Redesigning a minibinder against odorant binding protein 29

The starting design is a 64-residue, three-helix minibinder that rests its second helix against odorant binding protein 29 from Cylas formicarius, with the other helices touching from either side. All structures and outcomes here are computed, and none comes from an experiment.

Target sequence: MRAFILFAFVYSVTCQMKFSPEDLQIIMKHNPECQKESNAQQSMIMGVIQGQFVEDPALKKHILCLGKKLNYIDEDGKFDADVIREKLAQSISDSGKIEDLIGKCLTEKETAEETAYQSIKCMFDNLK

Starting binder sequence: GISKEEFRRIIEEAYEKLKKRGISRDTALLIIYFAGLEAIEDEKDREEFIEVALEFVEEVEAQQ

Modelled complex:
Amino acid sequence: MRAFILFAFVYSVTCQMKFSPEDLQIIMKHNPECQKESNAQQSMIMGVIQGQFVEDPALKKHILCLGKKLNYIDEDGKFDADVIREKLAQSISDSGKIEDLIGKCLTEKETAEETAYQSIKCMFDNLK
Amino acid sequence: GISKEEFRRIIEEAYEKLKKRGISRDTALLIIYFAGLEAIEDEKDREEFIEVALEFVEEVEAQQ
């Protein structure tokens, strides 16, 4: 336990993220279920928090699973843009920026997993 | 195993140290959560850690 506290101090400068209270609880509550489904390694999931997106099918499955729990995307890879817009509005006041992010990042790919993965990566890349 | 009280104390210490370093509440809570899951090998202890972490998040959010 002491080691992970010291490890957290080393990572203090790499990522500053905001989530709604509901989204944080949903992620933490459902992460174990999604890990069992996806077989994603903890290190890959931790990397996402720091903006690092490895190209691994297990990670993409994991992101889709959590995206479904959050009601952002369904099992067919269809986004709920109204839900996503509402969540973005909790941290972004400029509605023009919100619409730019939606138009740029909410693009359908060949699979639901790839769609979820690329959309989150796009959001991270454009919100740094 | 590790008791709920001990997990709570560990989580509180980590949170306060991250907060003093200028880490946002949400980022700090996620760091603690995933770092704890990586450090705890026993499945039963890991499940208890998750329960305590969720309780802590609820309490921190109520203080806003």
């Amino acid at each position: 336990m002491r080691a992970f506290i010291l490890f957290a101090f080393v990572y203090s400068v790499t990522c500053q993220m905001k989530f709604s209270p509901e989204d944080l609880q949903i992620i933490m509550k459902h992460n174990p279920e999604c890990q069992k489904e996806s077989n994603a390694q903890q290190s890959m999931i931790m990397g996402v928090i720091q903006g690092q997106f490895v190209e691994d099918p297990a990670l993409k499955k994991h992101i889709l699973c959590l995206g479904k729990k959050l009601n952002y995307i369904d099992e067919d890879g269809k986004f709920d843009a109204d839900v996503i817009r509402e969540k973005l509005a909790q941290s972004i006041s400029d509605s023009g920026k919100i619409e730019d992010l939606i138009g740029k990042c909410l693009t359908e790919k060949e699979t639901a997993e790839e769609t979820a993965y690329q959309s989150i990566k796009c959001m991270f890349d454009n919100l740094k | 195993g590790i008791s709920k009280e001990e997990f709570r104390r560990i989580i509180e210490e980590a949170y306060e140290k991250l907060k003093k370093r200028g880490i946002s509440r949400d980022t700090a809570l996620l760091i603690i959560y995933f770092a704890g899951l990586e450090a705890i090998e026993d499945e039963k202890d890991r499940e208890e850690f998750i329960e305590v972490a969720l309780e802590f998040v609820e309490e921190v959010e109520a203080q806003q």

Along the binder's second helix, Asp26, Thr27 and Tyr33 hydrogen bond to the target's backbone, while Leu30 and Phe34 meet a largely hydrophobic surface that includes target Phe19, Leu24, Ile45, Met46 and Ile49. The third helix runs beside target Pro21, Gln25, Met28 and Lys29, and the first reaches target Phe9.

The first design puts glycine in place of Ala35, a second-helix residue that rests against target Phe4. In the Gly35 variant, predicted recognition of the target is better, and it becomes the current lead. Glycine only grazes target Phe4 and Met46, so added contact does not explain the gain. Removing the methyl group may give neighbouring residues room to settle.

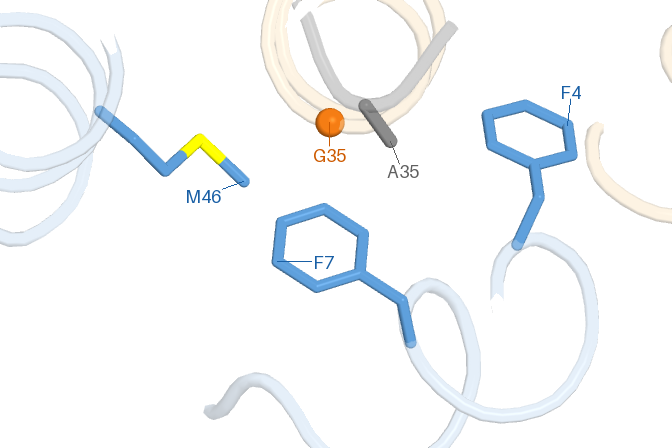
Glycine in place of Ala35 near target Phe4, Phe7 and Met46, with the old side chain gray, the new residue orange and target residues blue. Each close-up shows one of several predicted models, with close polar atoms joined by dashes; the text follows the consensus of the predictions, so the two can differ.

Next comes arginine in place of Ile31, which sits on the second helix and brushes target Val13, Met46 and Ile49. For this swap, the model expects binding to fall sharply, and Ile31 stays. The binder can no longer be placed reliably on the target. Those neighbours are all nonpolar, so a long, charged side chain probably finds neither room nor a partner for its charge.

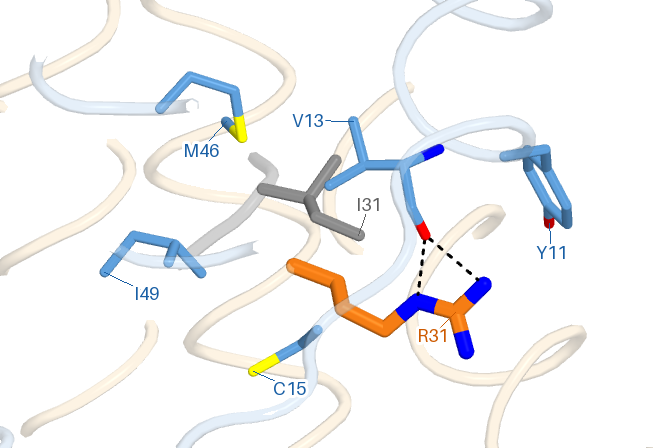
Arginine in place of Ile31, with target Tyr11, Val13, Cys15, Met46 and Ile49.

On the third helix, methionine goes in place of Glu61, which touches target Pro21 and hydrogen bonds to target Gln25. The binder bearing Met61 is predicted to engage the target less tightly than the current lead does, so the swap is dropped. Methionine contacts target Pro21 and Leu24, and binder Ala14 and Leu18 pick up target Ile5 and Phe9. The extra nonpolar contact apparently does not make up for losing a polar side chain here.

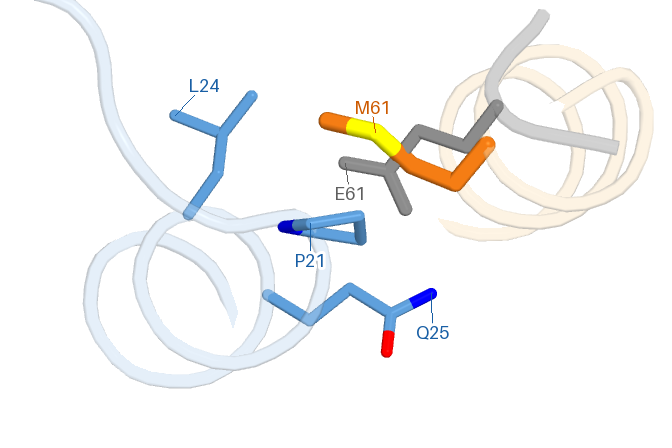
Methionine in place of Glu61, with target Pro21, Leu24 and Gln25.

Another design has leucine in place of Tyr33. This second-helix tyrosine lies against target Met28 and Asn31 and hydrogen bonds to the Met28 backbone. In the Leu33 variant, modelled recognition is far poorer, and tyrosine is kept. No dependable bound arrangement emerges. Leucine lacks both the broad ring and the hydroxyl, and either loss could be responsible.

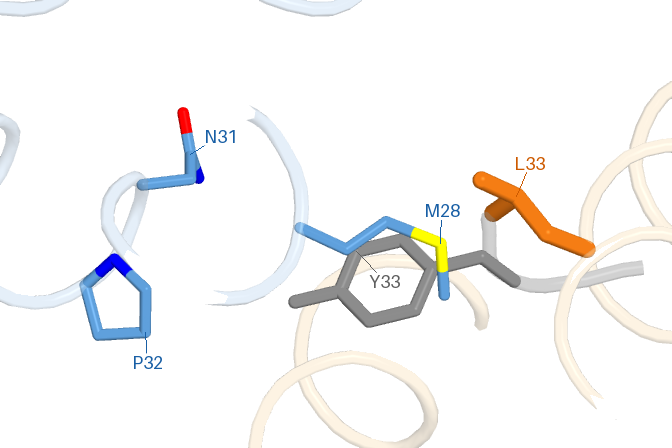
Leucine in place of Tyr33, with target Met28, Asn31 and Pro32.

Leucine in place of Glu58 changes a third-helix residue that only skims target Gln25. For Leu58, the model expects binding to hold about level, and the current lead is unchanged. Leucine skims the same glutamine, which suggests that this position is too lightly engaged in this design for its chemistry to matter much.

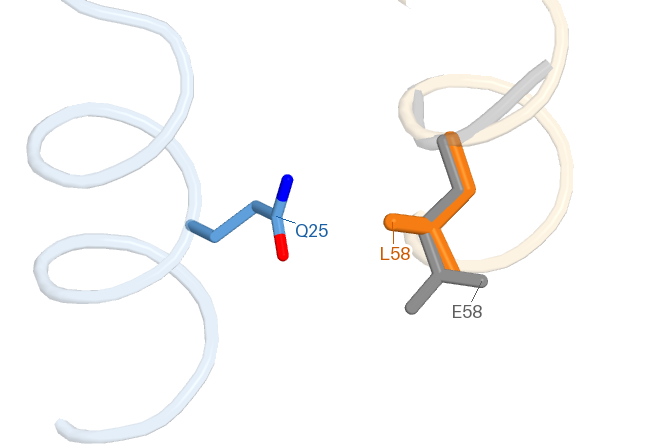
Leucine in place of Glu58, beside target Gln25.

Near the start of the second helix, isoleucine goes in place of Thr27, which contacts target Val13 and hydrogen bonds to the backbone of target Met17. The binder bearing Ile27 is expected to engage less tightly than the current lead and is set aside. The Val13 contact survives and binder Asp26 gains contact with target Phe19, but the bond to Met17 is gone. Isoleucine branches as threonine does, so the missing hydroxyl or the added bulk is the likely cost.

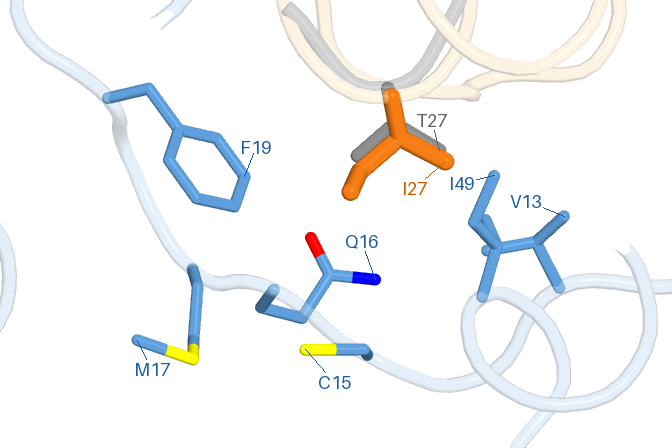
Isoleucine in place of Thr27, with target residues including Val13, Met17 and Phe19.

Leucine in place of Thr27 alters the same link to target Val13 and Met17. In this variant, predicted recognition is far poorer than for the current lead, so Thr27 remains. Leucine makes only glancing contact with target Val13, Cys15 and Ile49. The Met17 bond disappears, as does the bond from binder Asp26 to the target Phe19 backbone, although binder Ile10 reaches target Arg2. Both swaps suggest that a small polar residue best fits this stretch of target backbone.

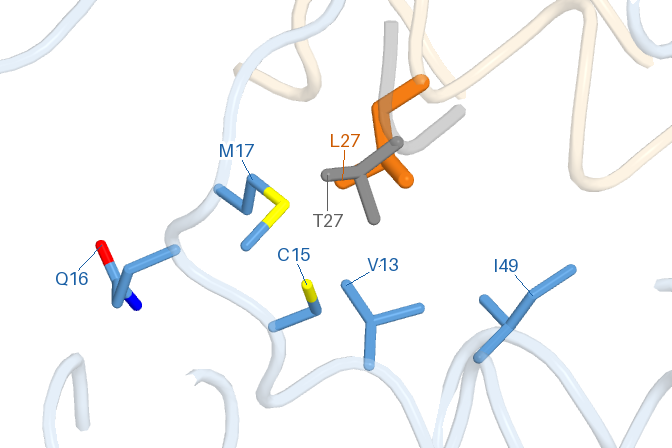
Leucine in place of Thr27, with target Val13, Cys15, Gln16, Met17 and Ile49.

On the first helix, leucine goes in place of Lys17, which leans on target Phe9. For Leu17, the model expects binding to fall, and the lysine is retained. Leucine makes no lasting contact with the target. Lysine's long, flexible chain may reach an aromatic ring that the shorter leucine cannot, despite leucine being more hydrophobic.

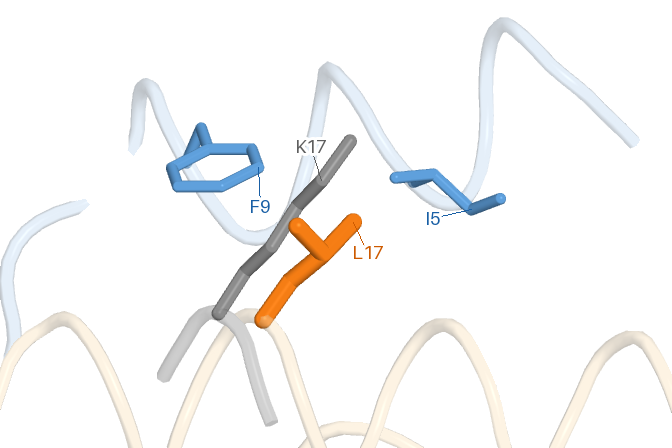
Leucine in place of Lys17, with target Ile5 and Phe9.

The next design puts asparagine in place of Asp26, the second-helix residue that touches target Lys18 and hydrogen bonds to the backbone of target Phe19. The binder bearing Asn26 is computed to engage less tightly than the current lead and is not carried forward. Asparagine keeps the backbone bond and trades Lys18 for contact with target Phe19 and Leu24. It removes a negative charge at nearly constant size, but these contacts do not explain the decline.

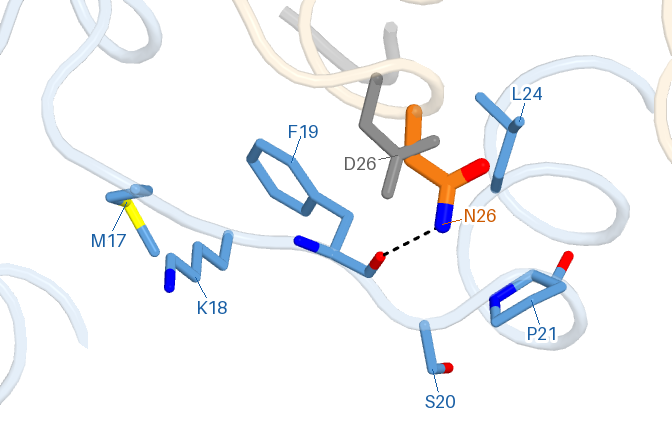
Asparagine in place of Asp26, with target residues including Lys18, Phe19 and Leu24.

Glutamate in place of Leu30 changes a second-helix side chain seated against target Phe19 and Leu24. In the Glu30 variant, predicted recognition is far poorer, so leucine stays. The model cannot settle on a trustworthy complex. A carboxylate is costly to strip of water, and this oily patch probably offers nothing in return.

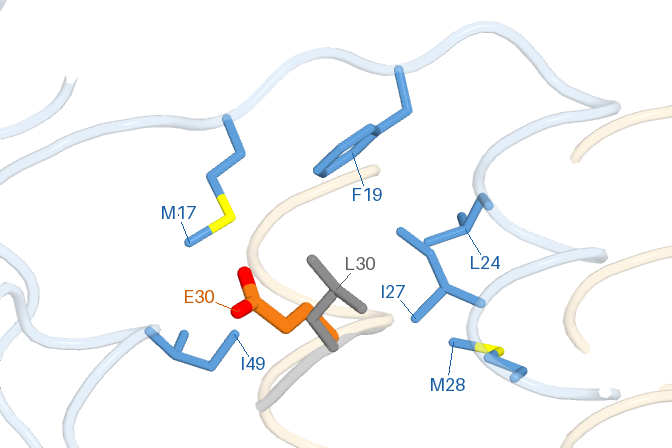
Glutamate in place of Leu30, overlaid on the earlier design's pose, with target residues including Phe19, Leu24 and Ile49.

Back on the first helix, isoleucine goes in place of Ala14, which has no consistent target contact. For Ile14, the model expects binding to fall steeply, and alanine is kept. Isoleucine reaches target Phe4 and Ile5, while binder Leu29 loses its contact with target Leu24. The added bulk may disturb how the second helix is seated, so a new local contact need not help the interface as a whole.

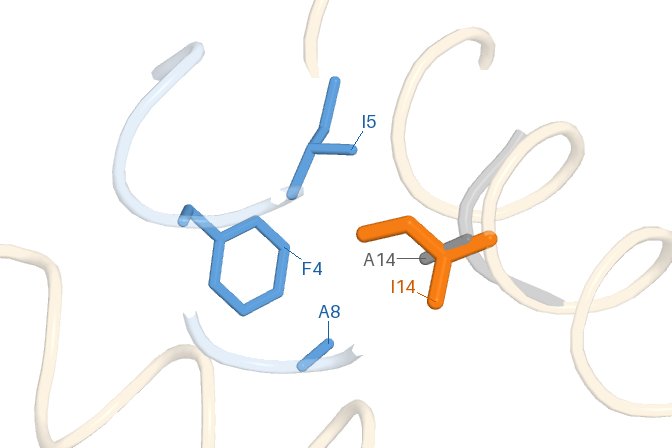
Isoleucine in place of Ala14, with target Phe4, Ile5 and Ala8.

Serine in place of Asp26 returns to the residue that touches target Lys18 and bonds to the target Phe19 backbone. The binder bearing Ser26 is predicted to engage more tightly than the current lead and replaces it, carrying Gly35 along. Serine keeps the backbone bond and contacts target Phe19 and Leu24. Binder Leu54 gains contact with target Gln25, while binder Glu61 loses its hydrogen bond to that residue. Asparagine is also neutral and makes the same local contacts, so serine's smaller size is a likelier explanation than charge removal alone.

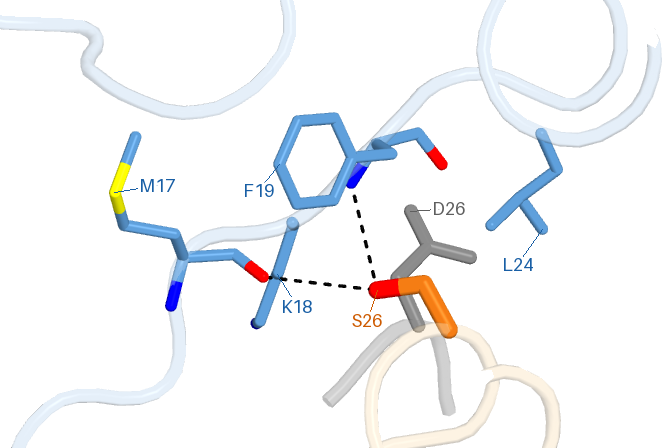
Serine in place of Asp26, with target Met17, Lys18, Phe19 and Leu24.

On this background, isoleucine goes in place of Leu30, which still lies against target Phe19 and Leu24. In the Ile30 variant, modelled recognition is poorer, and the swap is dropped. Isoleucine keeps both contacts and adds target Ile49, and the first helix picks up target Phe7, Val10 and Tyr11. However, binder Ser26 loses target Leu24, and binder Leu54 no longer rests against target Gln25. Shape seems to matter here as well as hydrophobicity, with branching nearer the backbone perhaps altering the fit.

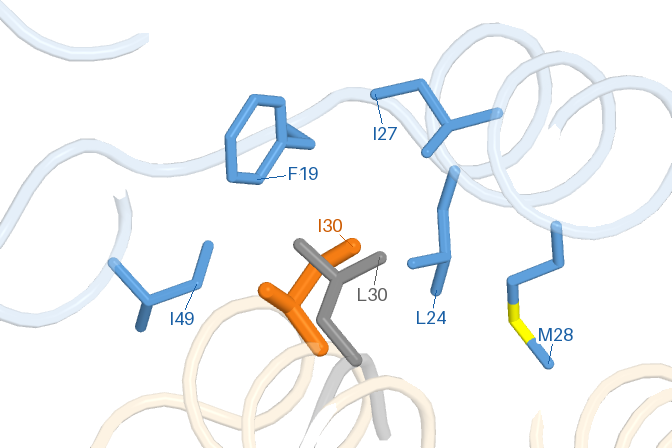
Isoleucine in place of Leu30, with target Phe19, Leu24, Ile27, Met28 and Ile49.

Toward the far end of the second helix, valine goes in place of Glu38, which contacts target Gln42. For Val38, the model expects binding to fall, so glutamate remains. Valine touches target Phe9, Gln42 and Ser43, and the binder shifts, bringing its first helix against target Phe7 and loosening Leu54 from target Gln25. A short hydrophobic residue may suit this polar spot less well, or favor a poorer seating overall.

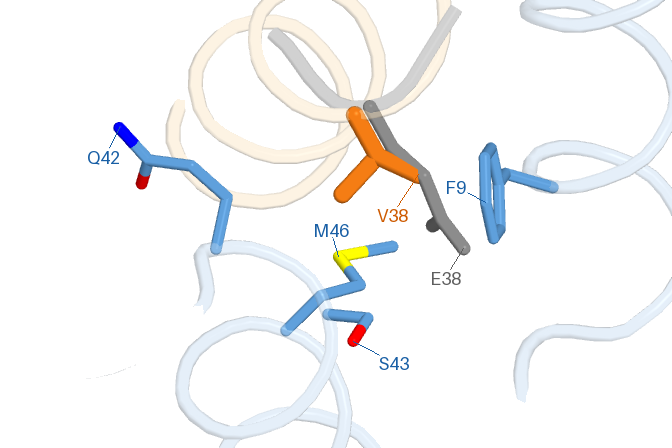
Valine in place of Glu38, with the old binder overlaid on the new pose beside target Phe9, Gln42, Ser43 and Met46.

Tyrosine in place of Glu38 changes the same neighbour of target Gln42. The binder bearing Tyr38 is expected to engage less tightly than the current lead, and Glu38 stays. Tyrosine contacts target Gln42 and Ser43, and the binder again moves, with its Arg21 reaching target Tyr11. Since both a small and a large replacement displace the binder, glutamate's charge or flexibility may help maintain its position.

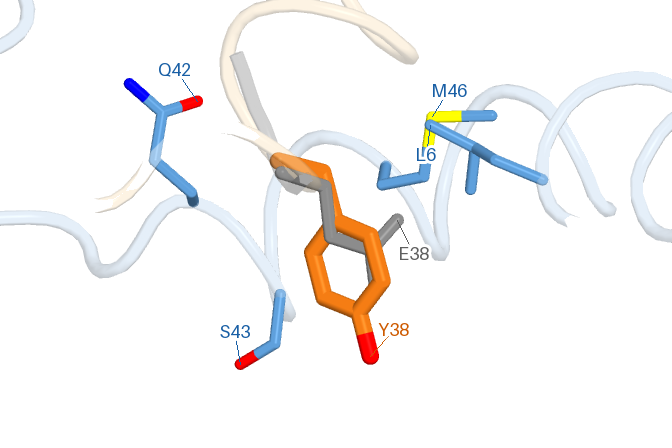
Tyrosine in place of Glu38, with the old binder overlaid on the new pose beside target Leu6, Gln42, Ser43 and Met46.

On the third helix, glutamine goes in place of Leu54, which lies against target Gln25 and Met28 and hydrogen bonds to Gln25 through its own backbone. In the Gln54 variant, predicted recognition is far poorer, and the current lead stands. Glutamine touches Met28 and bonds to its backbone but gives up Gln25. The binder shifts, and its first helix meets target Phe7, Val10 and Tyr11. A new hydrogen bond seems a poor substitute for a nonpolar side chain against the methionine.

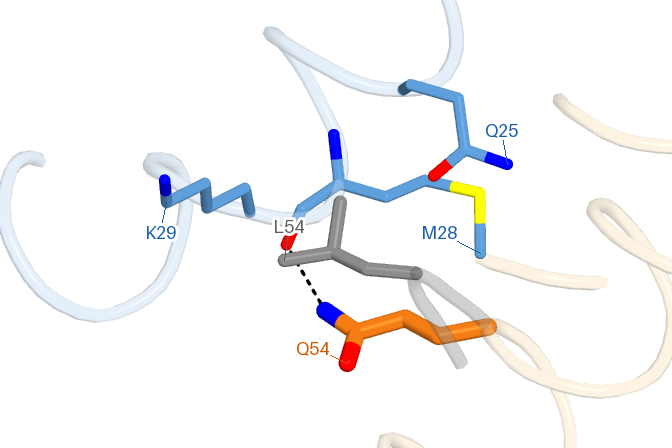
Glutamine in place of Leu54, with target Gln25, Met28 and Lys29.

Asparagine in place of Leu54 puts a shorter amide where leucine meets target Gln25 and Met28. For Asn54, the model expects binding to fall far below that of the current lead, so it is discarded. There is no reliable complex from which to read contacts. Together with glutamine, the result suggests that polar amides of either length fit this surface badly.

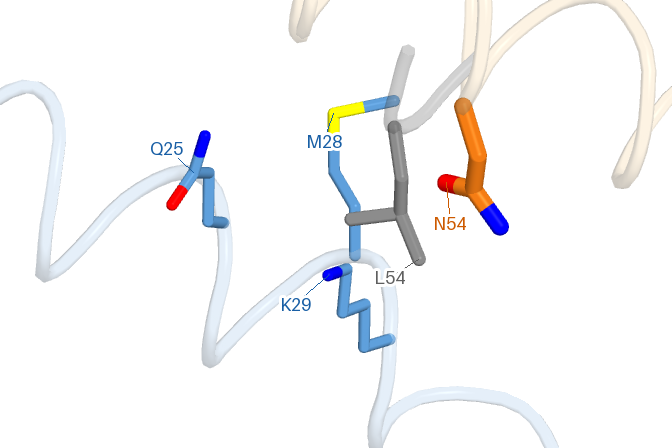
Asparagine in place of Leu54, with target Gln25, Met28 and Lys29.

In the middle of the second helix, asparagine goes in place of Phe34, whose ring nestles among target Ile27, Asn31, Ile45 and Ile49. The binder bearing Asn34 is predicted to engage far less tightly than the current lead, and phenylalanine is kept. Asparagine hydrogen bonds to target Gln42 through both side chain and backbone and touches target Met46 and Ile49. Binder Ser26 and Leu54 lose their packing against target Leu24 and Gln25, respectively. The small amide probably leaves much of the ring's hydrophobic space unfilled.

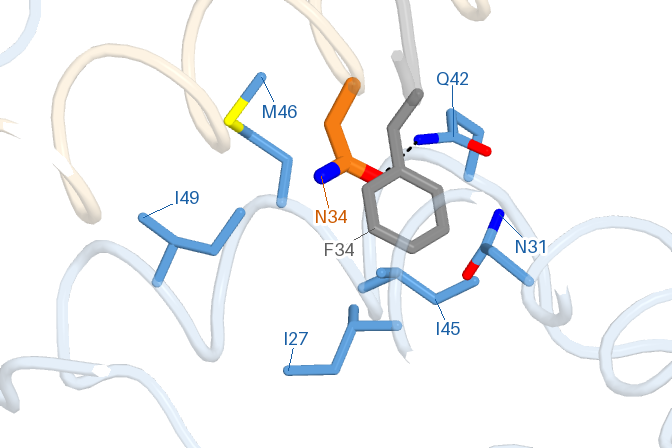
Asparagine in place of Phe34, with target Ile27, Asn31, Gln42, Ile45, Met46 and Ile49.

Isoleucine in place of Leu54 changes the branching of the side chain against target Gln25 and Met28. In the Ile54 variant, predicted recognition is better, and it becomes the current lead. Isoleucine preserves those contacts and the backbone bond to Gln25, and adds target Lys29. Binder Val57 gains target Pro21, while binder Phe34 loses target Ile27. Unlike the amides, isoleucine keeps the position nonpolar, and its shape may let the third helix lie more snugly along the target.

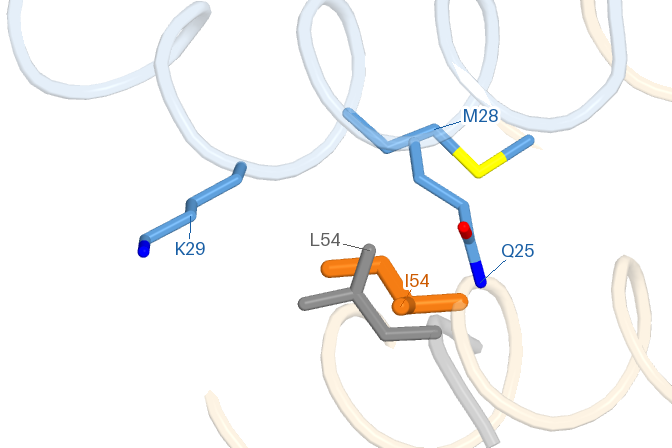
Isoleucine in place of Leu54, with target Gln25, Met28 and Lys29.

The best design overall combines Ser26, Gly35 and Ile54. It is predicted to bind far better than the starting design, and its interface is modelled with confidence.

Final binder sequence: GISKEEFRRIIEEAYEKLKKRGISRSTALLIIYFGGLEAIEDEKDREEFIEVAIEFVEEVEAQQ

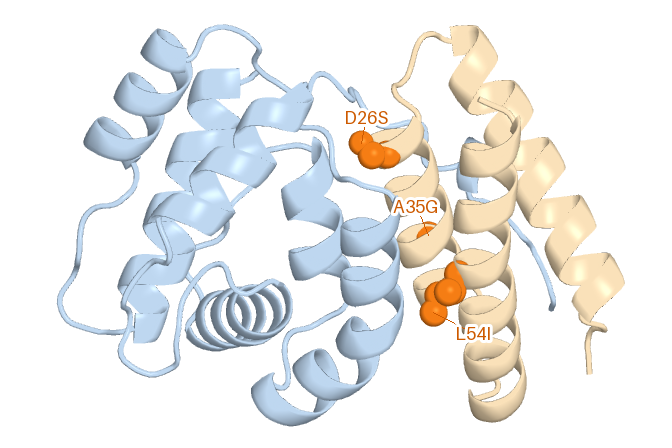
The whole final complex, with the target pale blue, the binder pale orange and the side chains that differ from the start as orange spheres.

The predictions favor a binder whose second helix carries a well-fitted hydrophobic centre: leucine at 30 against target Phe19, Leu24 and Ile49, phenylalanine at 34 against target Asn31, Ile45, Met46 and Ile49, and tyrosine at 33 both covering and hydrogen bonding to target Met28 and Asn31. Small residues are favored around that centre. Binder Ser26 bonds to the target Phe19 backbone, and glycine is preferred to alanine at 35. Binder Thr27 sits against target Val13 and fares better than larger nonpolar residues, although its bond to target Met17 is not seen in the final complex.

On the binder's third helix, the predictions favor a nonpolar residue at 54, with isoleucine the best of those tried, lying on target Gln25, Met28 and Lys29 and supported by binder Val57. At the binder's edges they favor keeping Lys17, Glu38 and Glu61. They disfavor charge at binder positions 30 and 31, amides at 34 and 54, leucine at 33, and extra bulk at 14 and 27. Several designs gain contacts with the target's N-terminal stretch and still lose predicted affinity, so such gains are no substitute for keeping the second and third helices well seated.